Researcher: The target is the protein component of ribonuclease P from Hyphomicrobiales. Its site combines an arginine-bearing helix and neighbouring loops with a strand and a glutamate-bearing helix.

The target sequence is: MRGEQKVMQKKQILRLRKRAEFLAVRNGEKRRGPLFLLEVRQRPEEESQLAKIGEKPRVGFTVTKKNGNAVIRNRIRRRLKEAVRCHAGRDMASSTDYVIVAREQALTAPFTQLAEEISRRISGKDKRRGERKRQTERPESGPVNGK

The starting minibinder is: DDKYKKAVIKLLKKFKKEMKKKLEKNPGISNDVKLDVIIVFSAYKKKSKFTNKTLNNLLDAMKDIKKKFKREEKKLKKQ

The predicted pose of the binder on its target:
Amino acid sequence: MRGEQKVMQKKQILRLRKRAEFLAVRNGEKRRGPLFLLEVRQRPEEESQLAKIGEKPRVGFTVTKKNGNAVIRNRIRRRLKEAVRCHAGRDMASSTDYVIVAREQALTAPFTQLAEEISRRISGKDKRRGERKRQTERPESGPVNGK
Amino acid sequence: DDKYKKAVIKLLKKFKKEMKKKLEKNPGISNDVKLDVIIVFSAYKKKSKFTNKTLNNLLDAMKDIKKKFKREEKKLKKQ
């Protein structure tokens, strides 16, 4: 097992399948976005062991009947699955379960916007958090003494 | 609201006690049901934020698990 092989395979994202798992994530942290609600739960080791899933992240999709008929709901699910597969899934944390609860706007929003919003909510931050601390890690600690 | 939360938490404590005993007495219970039980144990901790929606979800989860457990107990008795 090589680190390069793990990167090349893309992070494997499993699917939630049990009602109990969905309900547990629903009781977790909520990260609201304009196109969906993201629910997040860090999974205890005992659950991972019994489910035999290791540290892999998992994702579920909730698309209720208020979002439309079966055709519409299927389309929303497909768009969300693709956004996770192609983009946002790489930001998912180990041993963490996620549920994306669709809003109506998930059907019609541009795909790029949908994928970016999911990725942003998975990371837990706006782009304003300044994760570029490789250049400005502590800019104020030096000037404080200048006054 | 506080009364509802307290009542549901009391039911959760009773559920945890009951499930521990039932699992010990019924080693043939499936991993599917065992997983459901431990999910409730871990997902609904004392420190969890309990809204009415969360409390309703917890009640639903406990009810579903009790039904699954009873169904499997019945199958084990017939075998």

How do they meet?

Modeller: Binder helix 2 runs past target Lys18, Ala20, Asn27, Glu47 and Leu50, while helix 3 faces target Arg19 and Leu23. These structures are computer models, and every binding effect is predicted from them rather than measured.

Researcher: What's the binding verdict on Asp36Gln, Ile38Val, Thr54Ile and Asn57Asp together?

Modeller: Unfavorable: weaker predicted binding, so the start remains the running best. Binder Ile54 and Asp57 gain packing and a salt bridge, respectively, with target Arg26. However, Gln36 cannot keep the salt bridge to target Lys18, Val38 loses target Glu47, and binder Asp64 loses its bridge to target Arg19. Those losses may outweigh the gains, but no single mutation can be blamed.

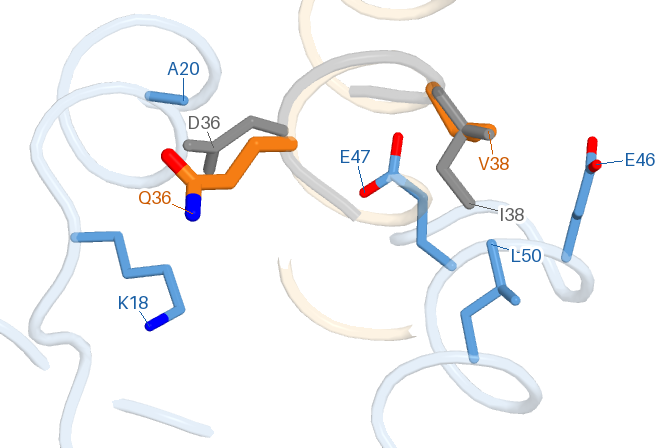
Ile38Val and Asp36Gln near target Lys18, Glu46, Glu47 and Leu50, with old side chains gray, new ones orange and target residues blue. Only one of the repeated predictions is pictured each time, with dashes for its possible hydrogen bonds; some don't hold up in repeat predictions, and the text doesn't count them.

Researcher: Would Ala61Val be a step backward for this binder?

Modeller: No, a predicted step forward, and it becomes the running best. On helix 3, alanine only grazes target Leu23, whereas valine rests against both Leu23 and Arg19. Its extra methyl groups probably fill space beside the leucine and the arginine's hydrocarbon stem.

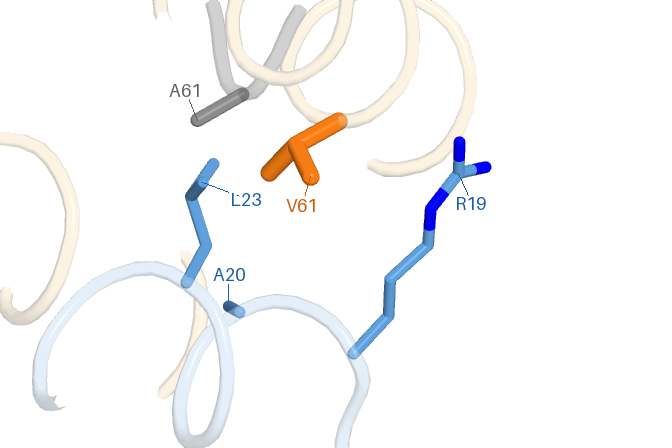
Ala61Val beside target Arg19, Ala20 and Leu23.

Researcher: Quick sanity check on Ile38Val alone: gain, loss, or wash?

Modeller: A wash in the prediction, so Ile38 stays. The shorter helix 2 side chain loses target Glu47 but retains Glu46 and Leu50, while binder Ile39 picks up target Glu21. This suggests that Ile38Val by itself does not explain the first variant's setback.

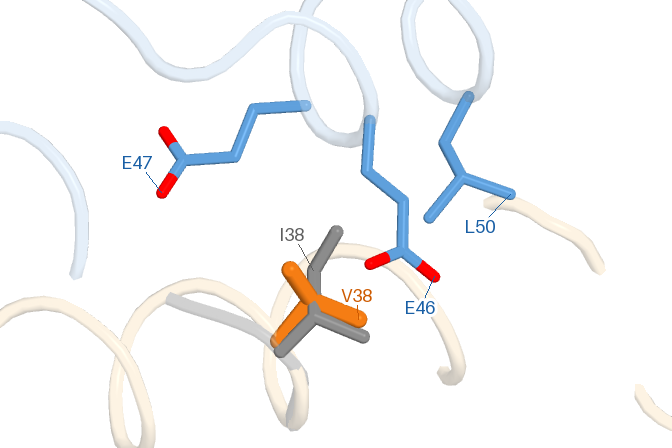
Ile38Val beside target Glu46, Glu47 and Leu50.

Researcher: Would you keep the Lys53Leu variant or drop it?

Modeller: Either way; predicted binding doesn't shift, and Lys53 stays. This helix 3 lysine has no stable target contact, and leucine merely brushes target Arg26. Elsewhere, packing is gained at target Asn27 and Leu23 and lost at Ala24. The position appears peripheral.

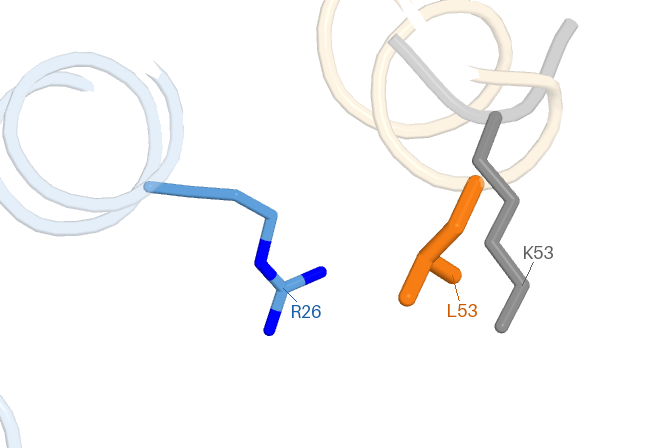
Lys53Leu near target Arg26.

Researcher: Is Ile39Val an improvement over the running best?

Modeller: No, it's predicted to be on par and isn't carried forward. Valine preserves this helix 2 position's contacts with target Ala20 and Glu47 and adds Glu21. Either branched, nonpolar side chain seems to fit.

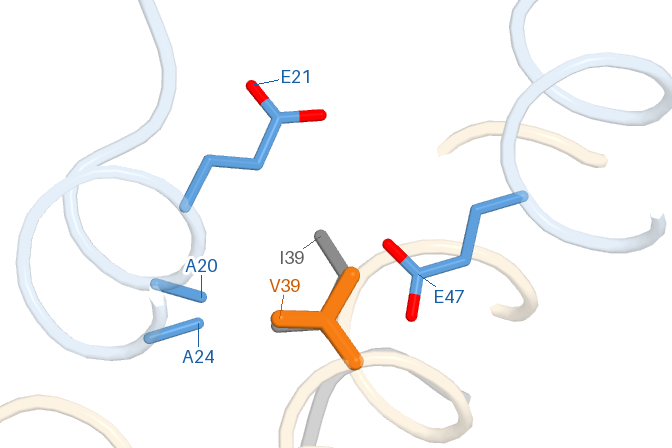
Ile39Val among target Ala20, Glu21, Ala24 and Glu47.

Researcher: What's the verdict on Tyr44Ser?

Modeller: Unfavorable: much weaker predicted binding, so Tyr44 stays. The helix 2 tyrosine lies against target Leu23 and Asn27, but with serine the binder cannot be placed reliably. Removing the ring plausibly takes away packing surface or support for the binder's own fold.

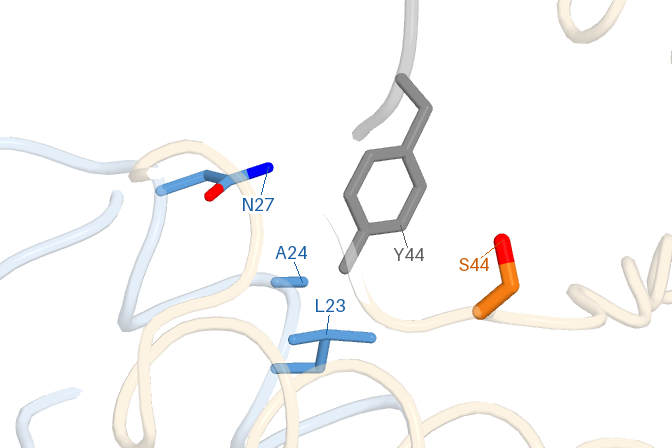
Tyr44Ser laid onto the earlier design's pose, near target Leu23, Ala24 and Asn27.

Researcher: Would Asn57Glu be a step backward?

Modeller: No, computed binding improves, making this the running best. Asparagine on helix 3 touches target Leu23. Glutamate keeps that contact and forms salt bridges with target Arg19 and Arg26, while binder Leu58 also settles against Leu23. Negative charge on a longer arm seems well suited to these arginines. Aspartate reaches only Arg26 of the pair in the first variant, though its accompanying mutations cloud the comparison.

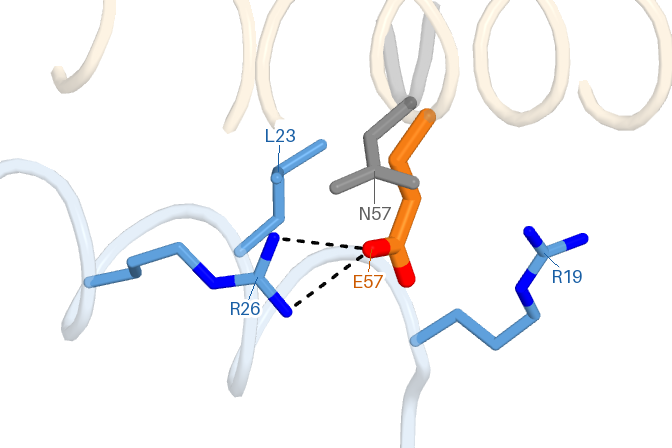
Asn57Glu with target Arg19, Leu23 and Arg26.

Researcher: Asp64Glu: gain, loss, or wash?

Modeller: A predicted wash, leaving Asp64 in place. Both acids form a salt bridge from helix 3 to target Arg19. Glutamate adds packing against that arginine, with no evident benefit.

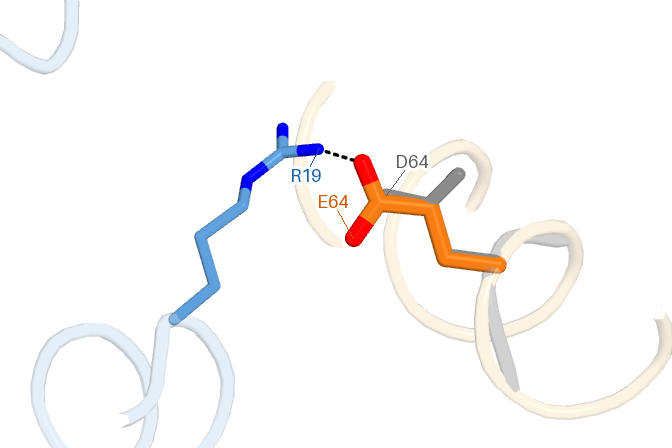
Asp64Glu beside target Arg19, with the old binder laid onto the new pose.

Researcher: Would you keep or drop a variant with Leu35Ala, Phe41Arg, Ala43Met and Thr54Ile?

Modeller: Keep it; predicted binding improves, and all four join the running best. On helix 2, binder Arg41 forms a salt bridge with target Glu46, where phenylalanine has no lasting contact. Met43 spreads across target Leu23, Ala24 and Asn27, replacing alanine's Ala24 contact and backbone hydrogen bond to Asn27. On helix 3, Ile54 lies against target Leu23, Arg26 and Asn27, a surface threonine only skims.

There are costs: Ala35 keeps target Leu50 but gives up Lys18, Glu47 and Ala51, and binder Tyr44 loses its contacts with target Leu23. The new charge pair and packing may more than compensate, but individual contributions cannot be separated.

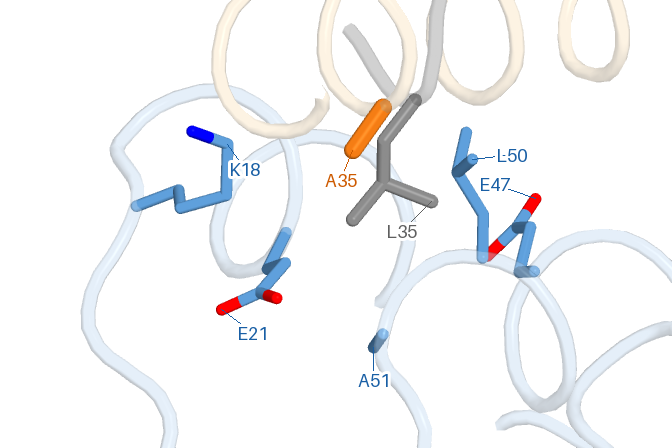
Leu35Ala near target Lys18, Glu21, Glu47, Leu50 and Ala51.

Researcher: Does combining Ile39Lys, Lys49Arg, Leu58Val and Asp64Glu improve on the running best?

Modeller: No, it's a large predicted step backward and is discarded. In the running best, Ile39 touches target Ala20, Glu21 and Glu47, Lys49 hydrogen-bonds to target Asn27's backbone, Leu58 meets target Leu23, and Asp64 pairs with target Arg19. The variant has no trustworthy pose to compare. Burying lysine at binder position 39 could be costly despite the nearby glutamates, but that is conjecture. Asp64Glu, neutral on its own earlier, is the least likely cause.

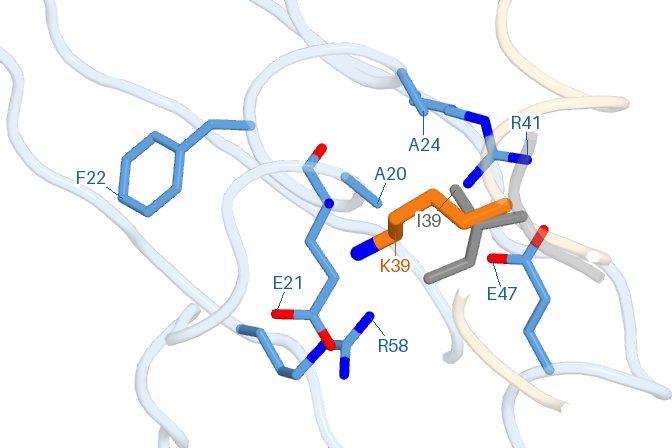
Ile39Lys laid onto the earlier design's pose, near target Ala20, Glu21, Arg41 and Glu47.

Researcher: What's the binding verdict on Asn31Val, Lys34Gln, Lys53Leu and Glu57Gln?

Modeller: Unfavorable: far weaker binding is expected, so none is kept. Beforehand, binder Asn31 and Lys34 touch target Leu50, Lys53 has no settled partner, and Glu57 touches target Leu23 and pairs with Arg26. Afterward, the binder's placement is uncertain. Glutamine at 57 cannot form that salt bridge, which may matter, but the helix 2 mutations could also contribute.

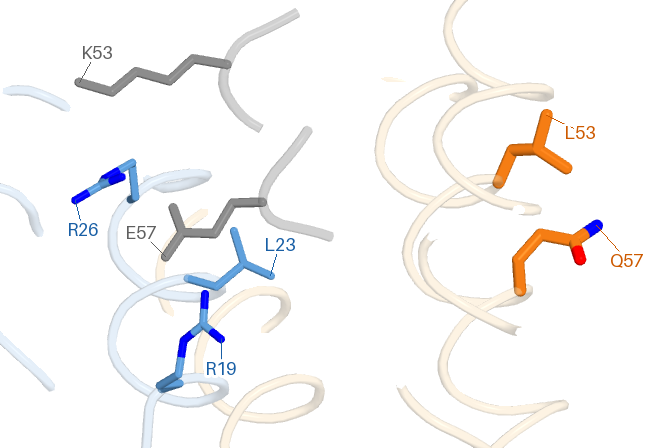
Glu57Gln and Lys53Leu laid onto the earlier design's pose, near target Arg19, Leu23 and Arg26.

Researcher: Would Ala35Asn, Lys49Met, Glu57Asn and Val61Tyr together be a step backward?

Modeller: Yes, modelled binding worsens sharply, and the running best stands. Binder Asn57 trades the salt bridge with target Arg26 for a hydrogen bond to Arg19. Tyr61 retains target Ala20 but loses Arg19 and Leu23, perhaps because its ring is too large for valine's space. Met49 swaps the hydrogen bond to target Asn27's backbone for contact with Gly28, while Asn35 still touches target Leu50. Binder Ser42 also loses its hydrogen bond to target Arg41. The damage may well be shared.

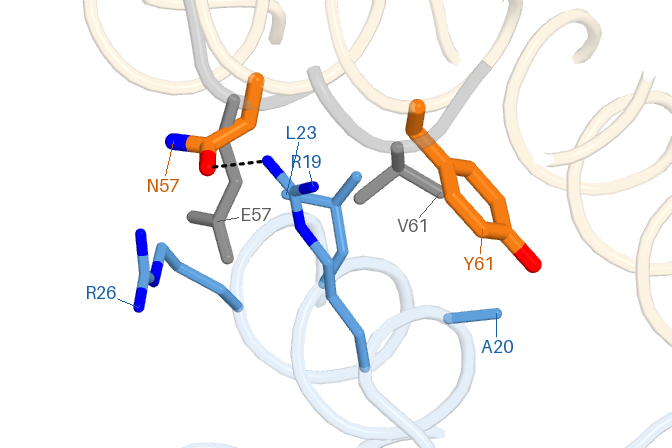
Glu57Asn and Val61Tyr with target Arg19, Ala20, Leu23 and Arg26.

Researcher: Quick check on Leu58Gln: gain, loss, or wash?

Modeller: A large predicted loss, so Leu58 stays. Both side chains reach target Leu23 from helix 3, so that contact alone doesn't explain it. Over on helix 2, binder Arg41, Ser42 and Met43 lose their links to target Glu46, Glu47 and Asn27, respectively. A polar amide here may disturb how the binder's helices sit together.

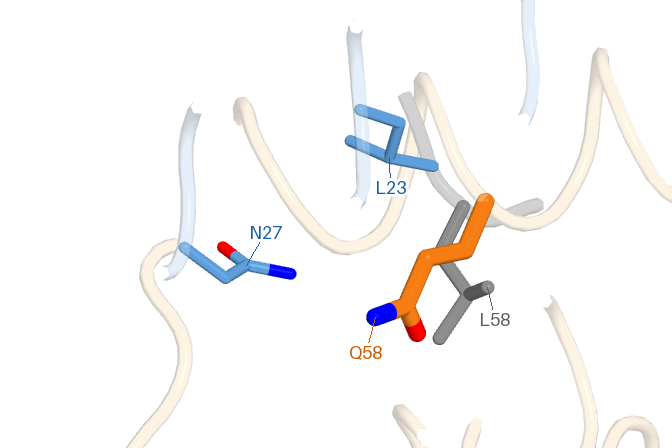
Leu58Gln near target Leu23 and Asn27.

Researcher: Would you keep Ile39Pro or drop it?

Modeller: Drop it; predicted binding suffers badly. Isoleucine nestles against target Ala20, Glu21 and Glu47, while the proline variant finds no convincing placement. Since the smaller valine is tolerated, the likely problem is proline breaking backbone hydrogen bonding within helix 2.

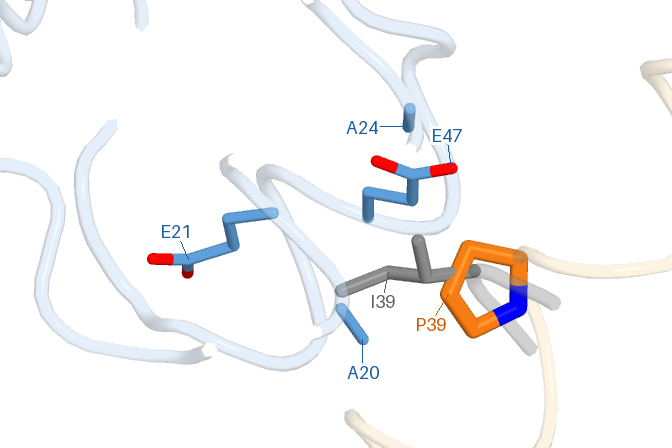
Ile39Pro laid onto the earlier design's pose, among target Ala20, Glu21, Ala24 and Glu47.

Researcher: Is Lys34Asp an improvement over the running best?

Modeller: No, it's a major step backward in the prediction, so Lys34 stays. The helix 2 lysine leans on target Leu50, and no dependable arrangement emerges with aspartate. Aspartate lacks the long hydrocarbon stem, favors helices less and may be repelled by target Glu46 and Glu47. Any of these could contribute.

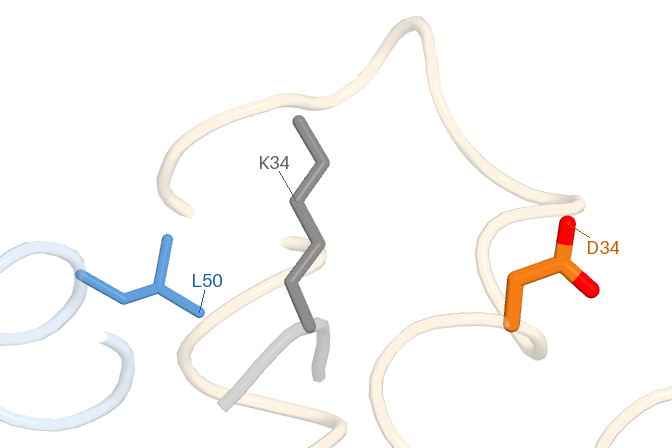
Lys34Asp laid onto the earlier design's pose, beside target Leu50.

Researcher: What's the verdict on Asp60Glu?

Modeller: Indifferent: no real change in predicted binding, so Asp60 remains. Glutamate preserves the salt bridge from helix 3 to target Arg19 and adds some packing. As at binder position 64, either acid seems to serve.

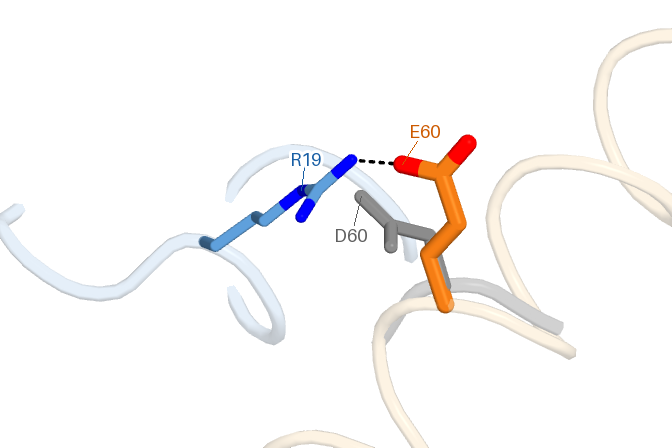
Asp60Glu beside target Arg19.

Researcher: Which design is best overall?

Modeller: The one carrying Leu35Ala, Phe41Arg, Ala43Met, Thr54Ile, Asn57Glu and Ala61Val. It is predicted to bind far better than the start, and its interface is modelled with confidence.

Its sequence is: DDKYKKAVIKLLKKFKKEMKKKLEKNPGISNDVKADVIIVRSMYKKKSKFTNKILNELLDVMKDIKKKFKREEKKLKKQ

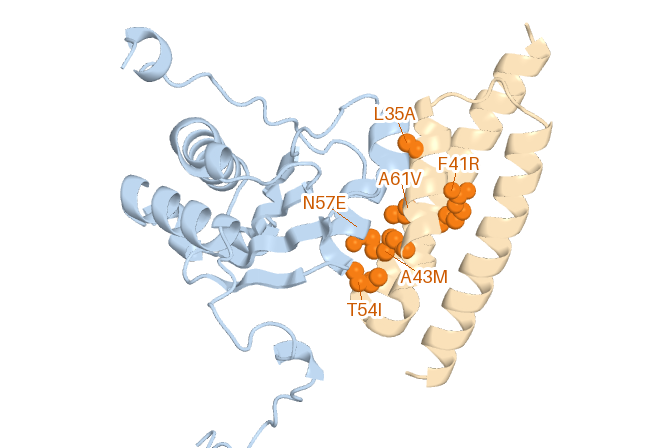
The final complex, with the target pale blue, the binder pale orange and side chains that differ from the start as orange spheres.

Researcher: What does this target want from a binder?

Modeller: The predictions favor nonpolar packing around target Leu23, bordered by complementary charges. Binder Met43, Ile54, Leu58 and Val61 supply that packing, with single-mutation evidence for the last two. Acids suit the basic rim: binder Glu57 pairs with target Arg26, Asp32 and Asp36 with target Lys18, and either acid at 60 or 64 with target Arg19.

Along helix 2, the favored design has branched nonpolar residues at 38 and 39, and Lys34 against target Leu50. Binder Ser42 hydrogen-bonds to target Arg41 and Glu47, while binder Arg41 pairs with target Glu46, though its benefit appears only in combination.

The predictions argue against aspartate at binder position 34, proline at 39, glutamine at 58 and serine at 44, although Tyr44 is not among the final design's direct contacts. Combinations that remove Glu57's charge or put lysine at 39 also fare poorly.